# A nanobody on a DUF1797 family protein, loop by loop

The target is a DUF1797 family protein from Planococcaceae.

Target sequence: MQVDHIKAFLETMCEYNTTRINQVFTSEEGHSLSIRCLPDTRTFEITDSQTQEIRYNDSVEETAEYVIAFLASHNFSSNS

Starting nanobody, numbered sequentially from its first residue: EVQLVESGGGLVQPGGSLRLSCAASGRIGIILQVAWFRQAPGQEREFVAGIDWNYDNSLYADSVRGRFTNSRDNSKNTLYLQMNSLRAEDTAVYYCAAEVRRPGYSGGRGFEFAYWGQGTLVTVSS

Predicted complex (target, then binder):
Amino acid sequence: MQVDHIKAFLETMCEYNTTRINQVFTSEEGHSLSIRCLPDTRTFEITDSQTQEIRYNDSVEETAEYVIAFLASHNFSSNS
Amino acid sequence: EVQLVESGGGLVQPGGSLRLSCAASGRIGIILQVAWFRQAPGQEREFVAGIDWNYDNSLYADSVRGRFTNSRDNSKNTLYLQMNSLRAEDTAVYYCAAEVRRPGYSGGRGFEFAYWGQGTLVTVSS
Repeated sequence: MQVDHIKAFLETMCEYNTTRINQVFTSEEGHSLSIRCLPDTRTFEITDSQTQEIRYNDSVEETAEYVIAFLASHNFSSNS
Repeated sequence: EVQLVESGGGLVQPGGSLRLSCAASGRIGIILQVAWFRQAPGQEREFVAGIDWNYDNSLYADSVRGRFTNSRDNSKNTLYLQMNSLRAEDTAVYYCAAEVRRPGYSGGRGFEFAYWGQGTLVTVSS
């Protein structure tokens, strides 16, 4: 999945946050991240669905890179 | 330029279902995502659901997650929004919009919903 497509989704989550948008990214092994933008902020809340660990990041680019790294560590992509 | 045409709106009872269509034409190769927005009278336009143009990823507003489902027919360049378990609060004009890269992309917000359809009315009423 190209980084620009992930960044576009993340920007949408923050720009239109009054509707509370949530995205789940799932690896082929079944590991997933749940991401939302916190209300009235541009901070992403990133929850690992397996461990329930929560991370926060204010950067669209850093968050998109984290998602890509997460998916790469938990599956081999065949869709490029 | 991209053209978008919505269809499928109508009058339905609470608990009912409708399927909206968004047909895209023109320079569709520049599209990153297509999203549905809605606007009720006297309210701001709000995001409902989005689907990546190339990948099988979707965004949903919290109020519609589990009730609305995006899908895509690539052979027809058409997106669908299946709306189930409809409620009175879902009454609105529904628009599809295409997100593209901003001209002169260098930083800040890199993307925008630059192309919009004319809208299709959904009314949920007893």

The structures and outcomes described here were all computed, not measured, and no experiment has yet tested them.

## CDR1 and CDR3 over the N-terminal helix

Trial 1 combined p.Leu32Met in CDR1 with p.Glu99Lys in CDR3, using the starting design as the reference. The pair was predicted to be beneficial, and both replacements were carried forward. Leu32 had packed against the target's His5 and Ala8; Met32 packed against Asp4 and His5. Glu99 had touched Ala8 and hydrogen-bonded to Thr12. Lys99 kept the Thr12 bond, added one to the backbone of Ala8 and formed a salt bridge with Glu15. Removing a negative charge near the target's acidic Glu15 probably helped, though the trial did not separate the two changes.

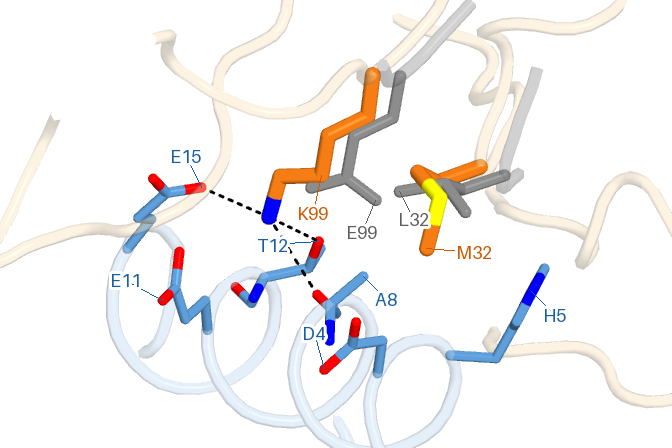
Close-up of p.Leu32Met and p.Glu99Lys, with the old side chains gray, the new ones orange, and the target's Asp4, His5, Ala8, Glu11, Thr12 and Glu15 blue. Here and below, any dashes link polar atoms that lie close in one sampled model; the description keeps to bonds found in a majority of the models.

## The CDR2 edge

Trial 2 paired p.Tyr55Ala with p.Ser58Thr. Predicted affinity was lower, so the reference kept Tyr55 and Ser58. Tyr55 had packed against the target's Met1 and His5, whereas Ala55 made no lasting contact. Position 58 grazed Phe9 and Gln23 with either residue. The loss of a large aromatic side chain is the likelier cause, although the two replacements were not tested apart.

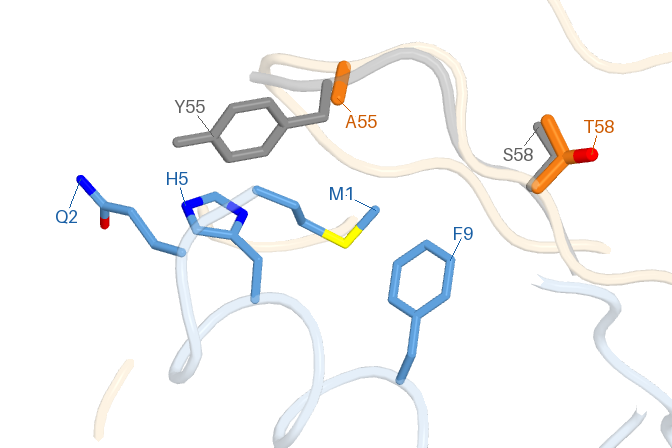
Close-up of p.Tyr55Ala and p.Ser58Thr near the target's Met1, Gln2, His5 and Phe9.

Trial 3 joined p.Leu59Glu in CDR2 to p.Arg109Leu in CDR3. Together they were predicted to be strongly deleterious, and neither was kept. In the reference, Leu59 packed against the target's Phe9, Thr12, Met13, Ile21 and Gln23, while Arg109 formed a salt bridge with Glu15. The variant could not be placed on the target with confidence, so its new contacts cannot be read. A charged Glu59 would be expected to sit poorly among largely nonpolar neighbors, but losing Arg109 may also have counted.

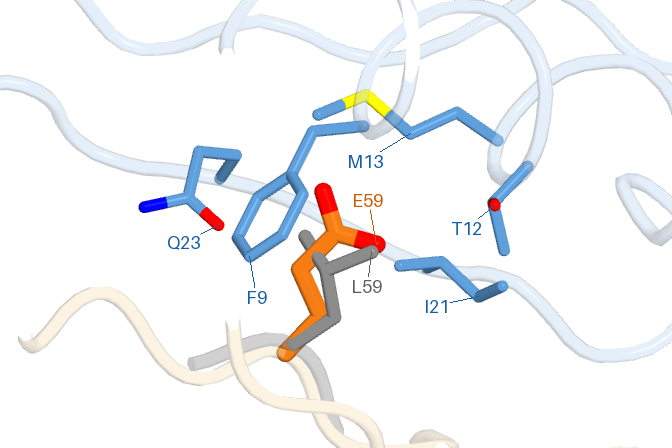
Close-up of p.Leu59Glu, laid onto the earlier design's pose, beside the target's Phe9, Thr12, Met13, Ile21 and Gln23.

Trial 4 returned to position 59 with p.Leu59Gly, alongside p.Asn54Val. Predicted affinity was higher, and both replacements entered the reference. Val54 packed against the target's His5, as Asn54 had. Gly59 gave up most of the leucine's packing and only brushed Phe9, Ile21, Asn22 and Gln23. Elsewhere, the backbone of Met32 gained a hydrogen bond to His5, and Glu46 regained its packing on Thr19. A smaller residue at 59 may have let the surrounding contacts settle, but Val54 could equally have contributed.

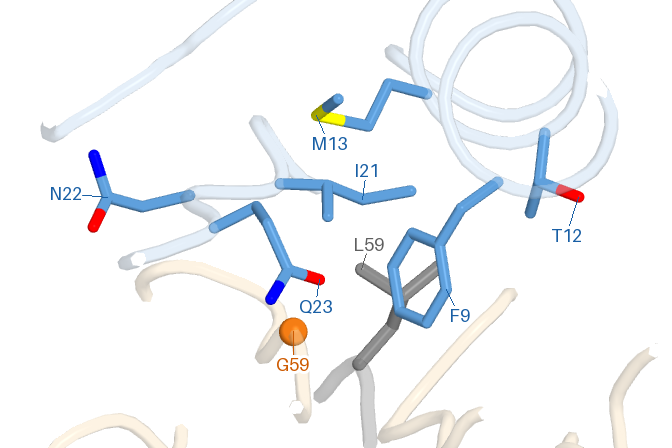
Close-up of p.Leu59Gly by the target's Phe9, Thr12, Met13, Ile21, Asn22 and Gln23.

## Position 99 in CDR3

Trial 5 tested p.Lys99Leu alone. It was predicted to be neutral, and the reference kept Lys99. The lysine side chain had hydrogen-bonded to the target's Thr12 and to the backbone of Ala8, while also packing on Ala8. Leu99 retained only the packing. Its nonpolar surface may have compensated for the lost polar contacts, which suggests that a positive charge is not essential here.

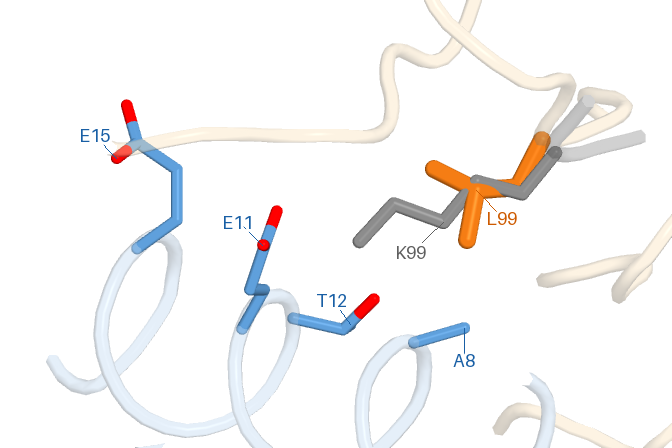
Close-up of p.Lys99Leu facing the target's Ala8, Glu11, Thr12 and Glu15.

Trial 6 put p.Lys99Ile together with p.Tyr55Asp in CDR2. The combination was predicted to be deleterious and was dropped. Ile99 merely grazed the target's Thr12, losing the contact with Ala8 that both lysine and leucine had made. Asp55 likewise kept only a glancing touch on Met1, where Tyr55 had packed on Met1 and His5 and hydrogen-bonded to the backbone of Gln2. The small, charged aspartate is a poor substitute for an aromatic ring, but the fault cannot be assigned to one position.

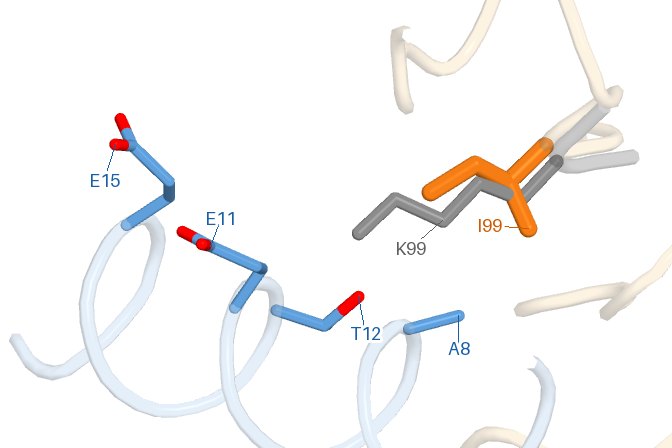
Close-up of p.Lys99Ile facing the target's Ala8, Glu11, Thr12 and Glu15.

Trial 7 tried p.Lys99Tyr with p.Ser58Ala. Predicted affinity fell, and the reference stayed unchanged. Tyr99 still packed on the target's Ala8 but made neither of the lysine's hydrogen bonds. The backbone of Ala58 gained a bond to Gln23, while Phe111 lost its packing on Lys7 and Glu11. Tyrosine's bulk may have disturbed neighboring Phe111; an effect from position 58 remains possible.

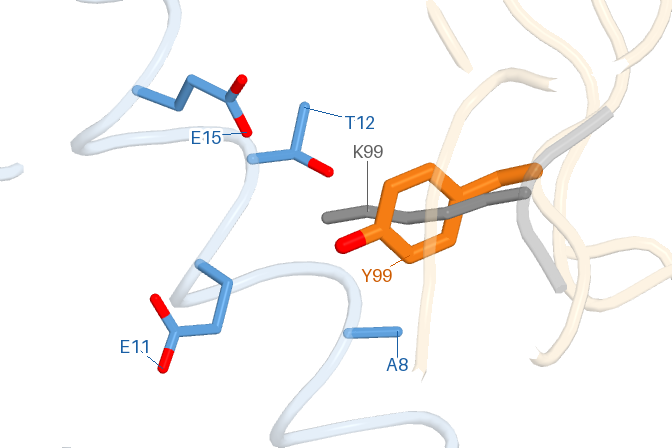
Close-up of p.Lys99Tyr facing the target's Ala8, Glu11, Thr12 and Glu15.

## CDR1 and CDR2 between helix and strand

Trial 8 combined p.Met32Leu in CDR1 with p.Asp52Gly in CDR2. The result was predicted to be neutral, and neither replacement was adopted. Leu32 held the methionine's contacts with the target's Asp4 and His5 and added Ala8. Gly52 lost the hydrogen bond and packing that Asp52 had made with His5, and Tyr55 let go of Met1 and Gln2. Asn57 gained packing on Phe9. These gains may have offset the losses.

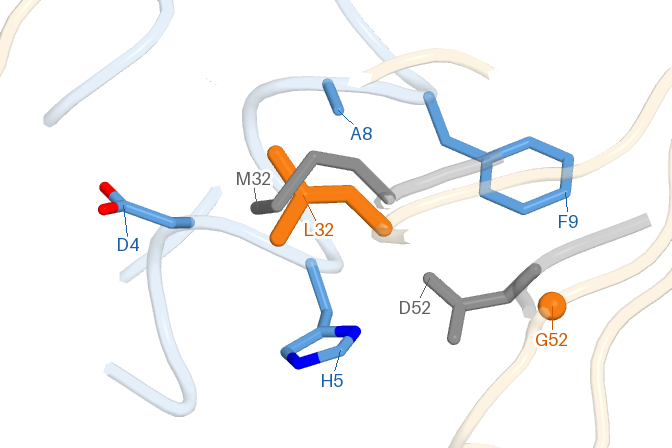
Close-up of p.Met32Leu and p.Asp52Gly near the target's Asp4, His5, Ala8 and Phe9.

Trial 9 introduced p.Ile31Asn in CDR1 and p.Gly59Tyr in CDR2. This pair was predicted to be strongly deleterious, leaving the reference as it was. Ile31 had only grazed the target's His5, and Gly59 had lightly touched Phe9, Ile21, Asn22 and Gln23. No trustworthy placement emerged for the variant, so its contacts say nothing. Tyrosine may simply be too large for position 59, though Asn31 was not tested separately.

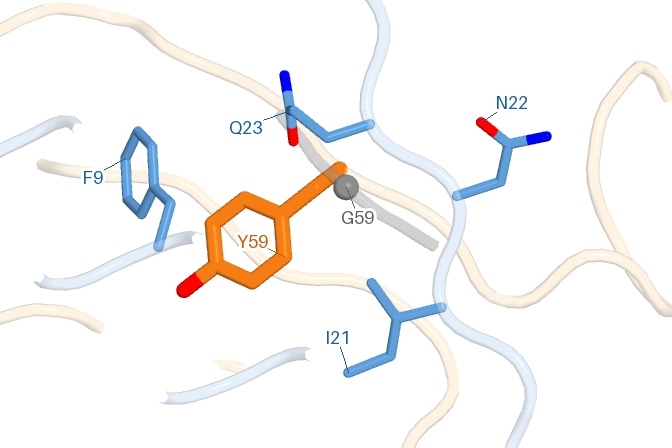
Close-up of p.Gly59Tyr near the target's Phe9, Ile21, Asn22 and Gln23.

Trial 10 paired p.Asn57Leu in CDR2 with p.Lys99Val in CDR3. It was predicted to be deleterious, and both were rejected. Leu57 actually widened its packing from the target's Phe25 to Met1, Phe9 and Phe25. Val99, however, lost every steady contact that Lys99 had made with Ala8 and Thr12. The shorter valine may not reach that surface, and the added packing at 57 did not make up the difference.

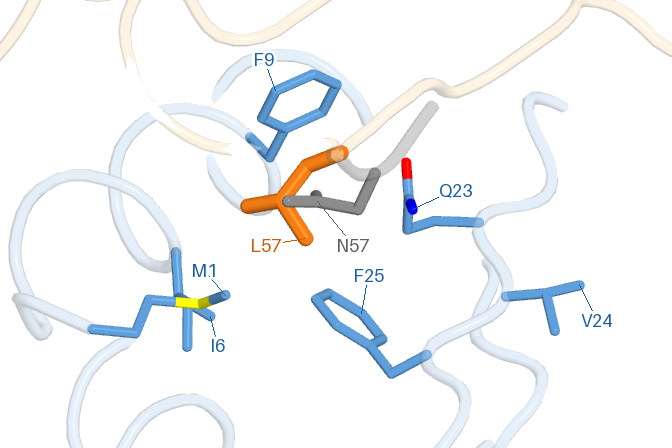
Close-up of p.Asn57Leu near the target's Met1, Ile6, Phe9, Gln23, Val24 and Phe25.

Trial 11 made one replacement, p.Gln33Met in CDR1. It was predicted to be beneficial and became part of the reference. Gln33 had packed on the target's Phe9 and hydrogen-bonded to Thr12; Met33 kept the packing and lost the bond. Met32 gained contact with Ala8, while Asp52 lost its contacts with His5. Nonpolar methionine probably suits the aromatic Phe9 better than polar glutamine does.

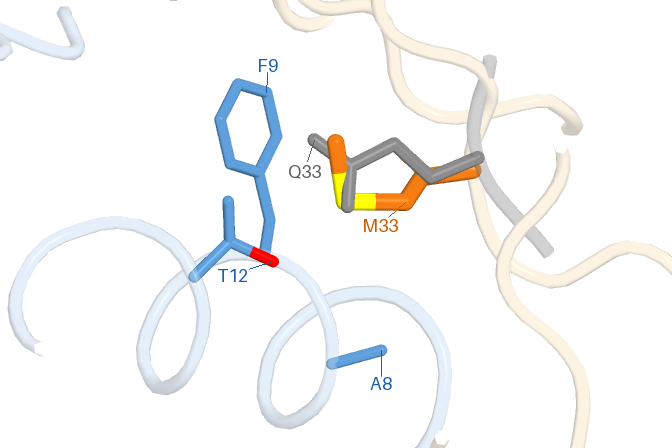
Close-up of p.Gln33Met near the target's Ala8, Phe9 and Thr12.

## The CDR3 tip and the rim of CDR2

Trial 12 tested p.Gly110Val in CDR3. The change was predicted to be neutral, and Gly110 stayed. Both residues only skimmed the target's Glu11. Asp52 packed on His5 again, and Arg109 regained a salt bridge with Glu15, yet these gains brought no predicted advantage. The contacts do not explain why.

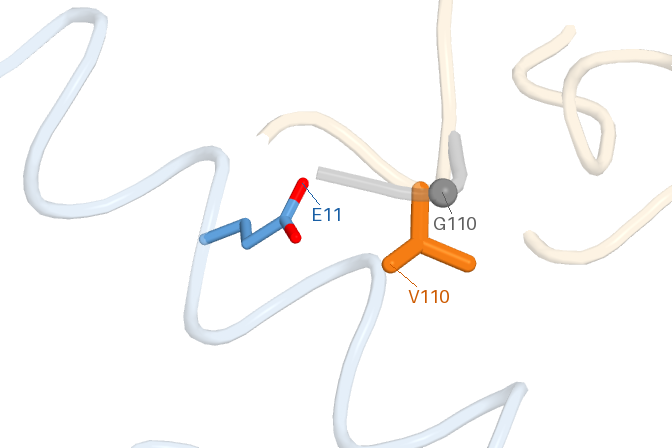
Close-up of p.Gly110Val beside the target's Glu11.

Trial 13 combined p.Ile30Gly in CDR1 with p.Tyr55Ala in CDR2. Predicted affinity was higher, and the reference took up both. Position 30 had no steady contact with the target before or after. Tyr55 by now barely touched Gln2, whereas Ala55 packed on Met1, and Asp52 recovered its hydrogen bond and packing with His5. With the tyrosine already making so little contact, its removal probably cost less than in trial 2. How much Gly30 contributed is unknown.

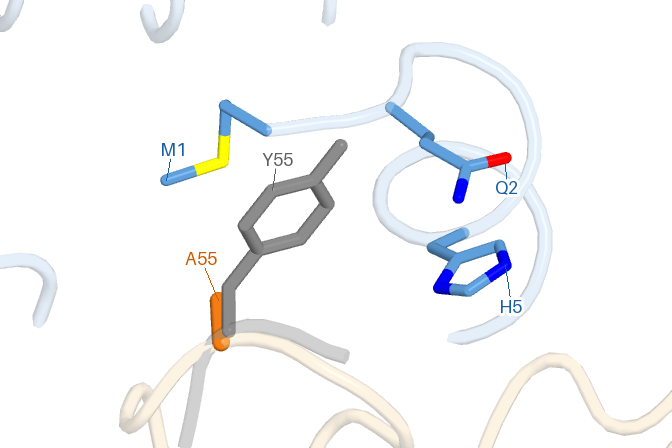
Close-up of p.Tyr55Ala near the target's Met1, Gln2 and His5.

Trial 14 placed glutamine at two sites, p.Asp52Gln in CDR2 and p.Phe111Gln in CDR3. The pair was predicted to be deleterious and went no further. Gln52 still contacted the target's His5, hydrogen-bonding to its backbone, and also packed on Ile6. Gln111 only grazed Ala8 and Glu15, where Phe111 had packed on Asp4, Lys7, Ala8 and Glu11. Replacing a nonpolar ring with a polar side chain is the more likely problem, but the trial did not isolate it.

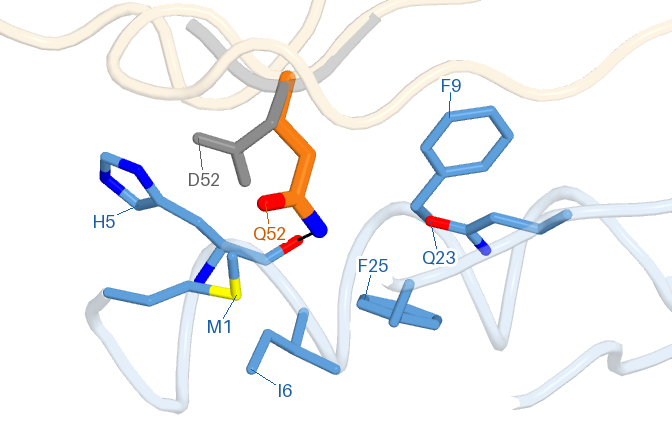
Close-up of p.Asp52Gln near the target's Met1, His5, Ile6, Phe9, Gln23 and Phe25.

## CDR1 and the outer contacts

Trial 15 made p.Met32Leu and p.Met33Gln together in CDR1. They were predicted to be strongly deleterious, and both methionines remained. Leu32 reproduced its predecessor's contacts with the target's Asp4, His5 and Ala8. Gln33 kept Phe9 and recovered the hydrogen bond to Thr12, but Asp62 lost its salt bridge with Arg20. Glutamine's polarity against Phe9 may again have been unfavorable, though the contacts do not account for so large a drop.

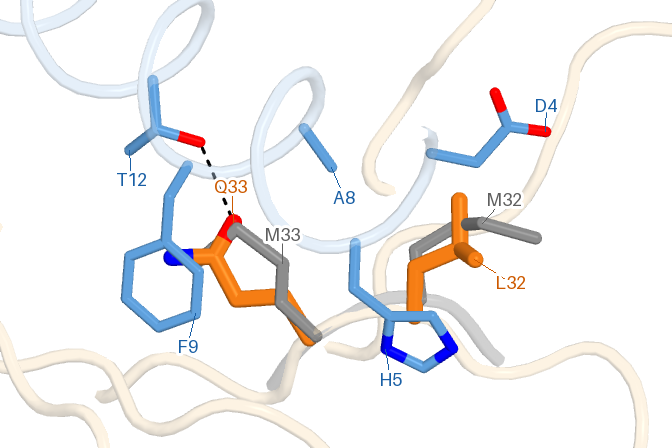
Close-up of p.Met32Leu and p.Met33Gln near the target's Asp4, His5, Ala8, Phe9 and Thr12.

Trial 16 combined p.Ile51Val in CDR2 with p.Arg109Asp in CDR3. Predicted affinity was lower, and neither was retained. Position 51 grazed the target's Phe9 either way. Arg109 had no steady contact in this reference, while Asp109 brushed Glu11, and Asp52 lost its hydrogen bond to His5. Bringing a negative charge near acidic Glu11 is a plausible cause.

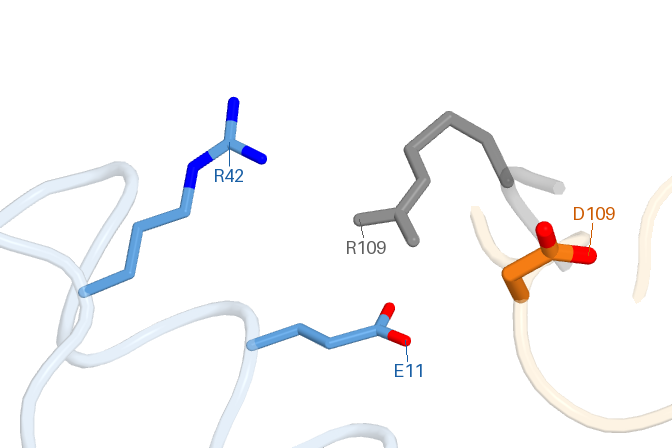
Close-up of p.Arg109Asp near the target's Glu11 and Arg42.

Trial 17 tested p.Ile31Val in CDR1 with p.Ala55Leu in CDR2. The outcome was predicted to be neutral, so Ile31 and Ala55 stayed. Val31 lost a glancing touch on the target's His5. Leu55 exchanged Met1 for His5, Ile6, Leu71 and Phe76, but the backbone pairing between Ser58 and Val24 disappeared. The larger nonpolar side chain's gains may have been cancelled by such losses.

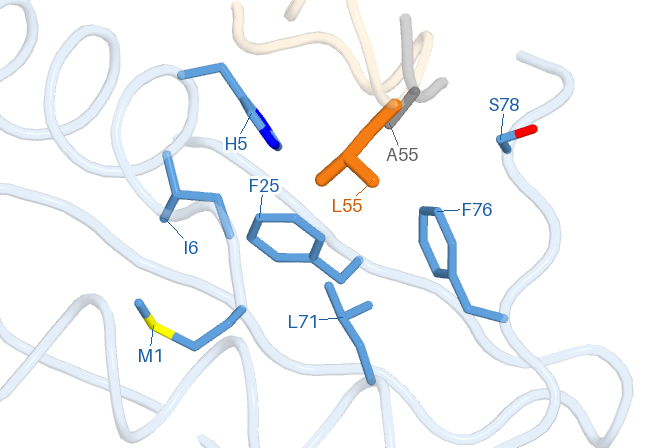
Close-up of p.Ala55Leu near the target's Met1, His5, Ile6, Phe25, Leu71, Phe76 and Ser78.

## Position 59 and the CDR3 contacts

Trial 18 joined p.Gly59Leu in CDR2 to p.Arg101Pro in CDR3. It was predicted to be strongly deleterious, and the reference did not change. Leu59 recovered packing on the target's Phe9, Thr12, Met13, Ile21 and Gln23, but Glu46 and Phe47 lost contacts with Thr19. Pro101 could not replace the salt bridge between Arg101 and Asp4. That missing charge pair may explain part of the drop; the share due to Leu59 is unresolved.

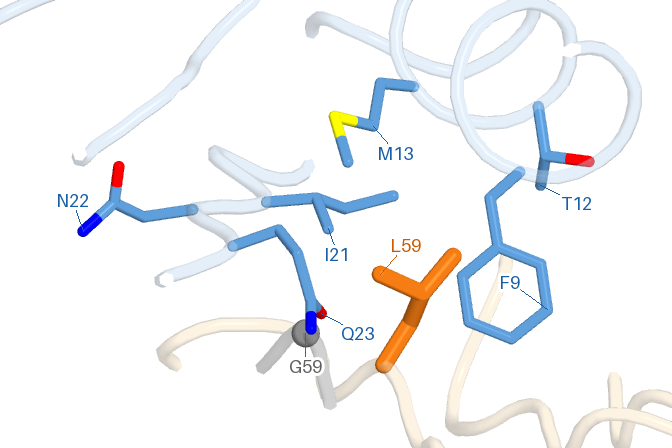
Close-up of p.Gly59Leu near the target's Phe9, Thr12, Met13, Ile21, Asn22 and Gln23.

Trial 19 made p.Phe111Leu alone. It was predicted to be neutral, and Phe111 was kept. Leu111 only grazed the target's Glu15, giving up the phenylalanine's packing on Asp4, Lys7, Ala8 and Glu11, and Lys99 lost its contacts with Ala8. Arg109 gained a backbone hydrogen bond to Glu11 and packing on Arg42, which may have compensated.

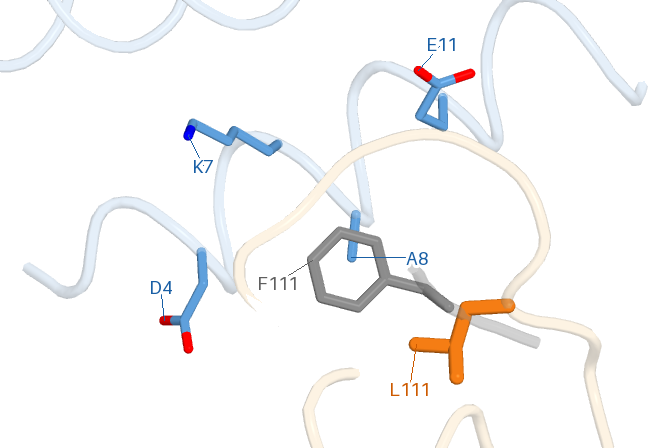
Close-up of p.Phe111Leu near the target's Asp4, Lys7, Ala8 and Glu11.

## The resulting interface

The best design was the reference set in trial 13. It carries p.Ile30Gly, p.Leu32Met, p.Gln33Met, p.Asn54Val, p.Tyr55Ala, p.Leu59Gly and p.Glu99Lys, and its predicted affinity was much higher than that of the starting design.

Final design: EVQLVESGGGLVQPGGSLRLSCAASGRIGGIMMVAWFRQAPGQEREFVAGIDWVADNSGYADSVRGRFTNSRDNSKNTLYLQMNSLRAEDTAVYYCAAKVRRPGYSGGRGFEFAYWGQGTLVTVSS

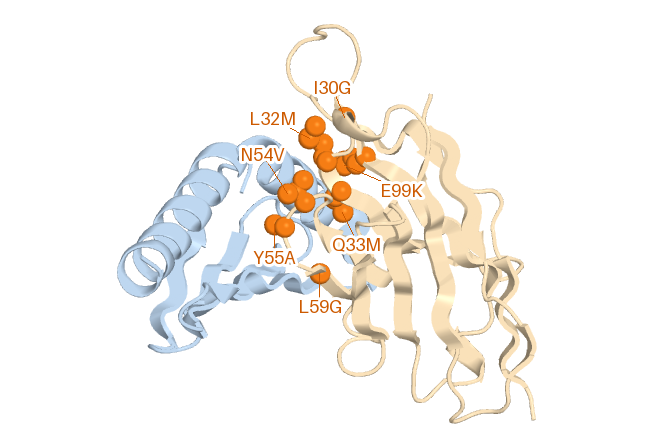
The whole final complex, with the target pale blue, the binder pale orange, and the side chains that differ from the start shown as orange spheres.

## What this target wants from a binder

The predictions favor a nonpolar CDR1 surface over the target's N-terminal helix. Position 33 gives the clearest lesson: methionine against Phe9 was preferred to glutamine, even at the cost of a hydrogen bond. Position 32 accepts methionine and probably leucine, both of which reach Asp4 and His5.

In CDR2, glycine is the favored choice at 59. Glutamate, tyrosine and a return to leucine all appeared in strongly deleterious pairs, although each had a partner that may share the blame. Position 55 depends on its surroundings: alanine accompanied a loss in one background and a gain in another, leucine looked tolerable, and aspartate is best avoided. Valine at 54 keeps contact with His5, but its own value was never isolated.

In CDR3, position 99 favors lysine, with leucine a reasonable alternative; isoleucine, valine and tyrosine all came with losses in paired trials. Position 111 should stay nonpolar, as phenylalanine or leucine. Arginine at 101 can pair with Asp4, and at 109 a negative charge near Glu11 and Glu15 looks unwise, though neither site was tested alone.

Around these loops, framework residues Phe37 and Phe47, together with Phe113 of CDR3, pack around the target's Tyr16, while backbone pairing follows the stretch from Thr19 to Val24. None of those three phenylalanines was varied, so keeping them is a cautious choice rather than a tested one. The broader lesson is that more contacts did not reliably mean higher predicted affinity: the type of side chain and its fit with its neighbors mattered too.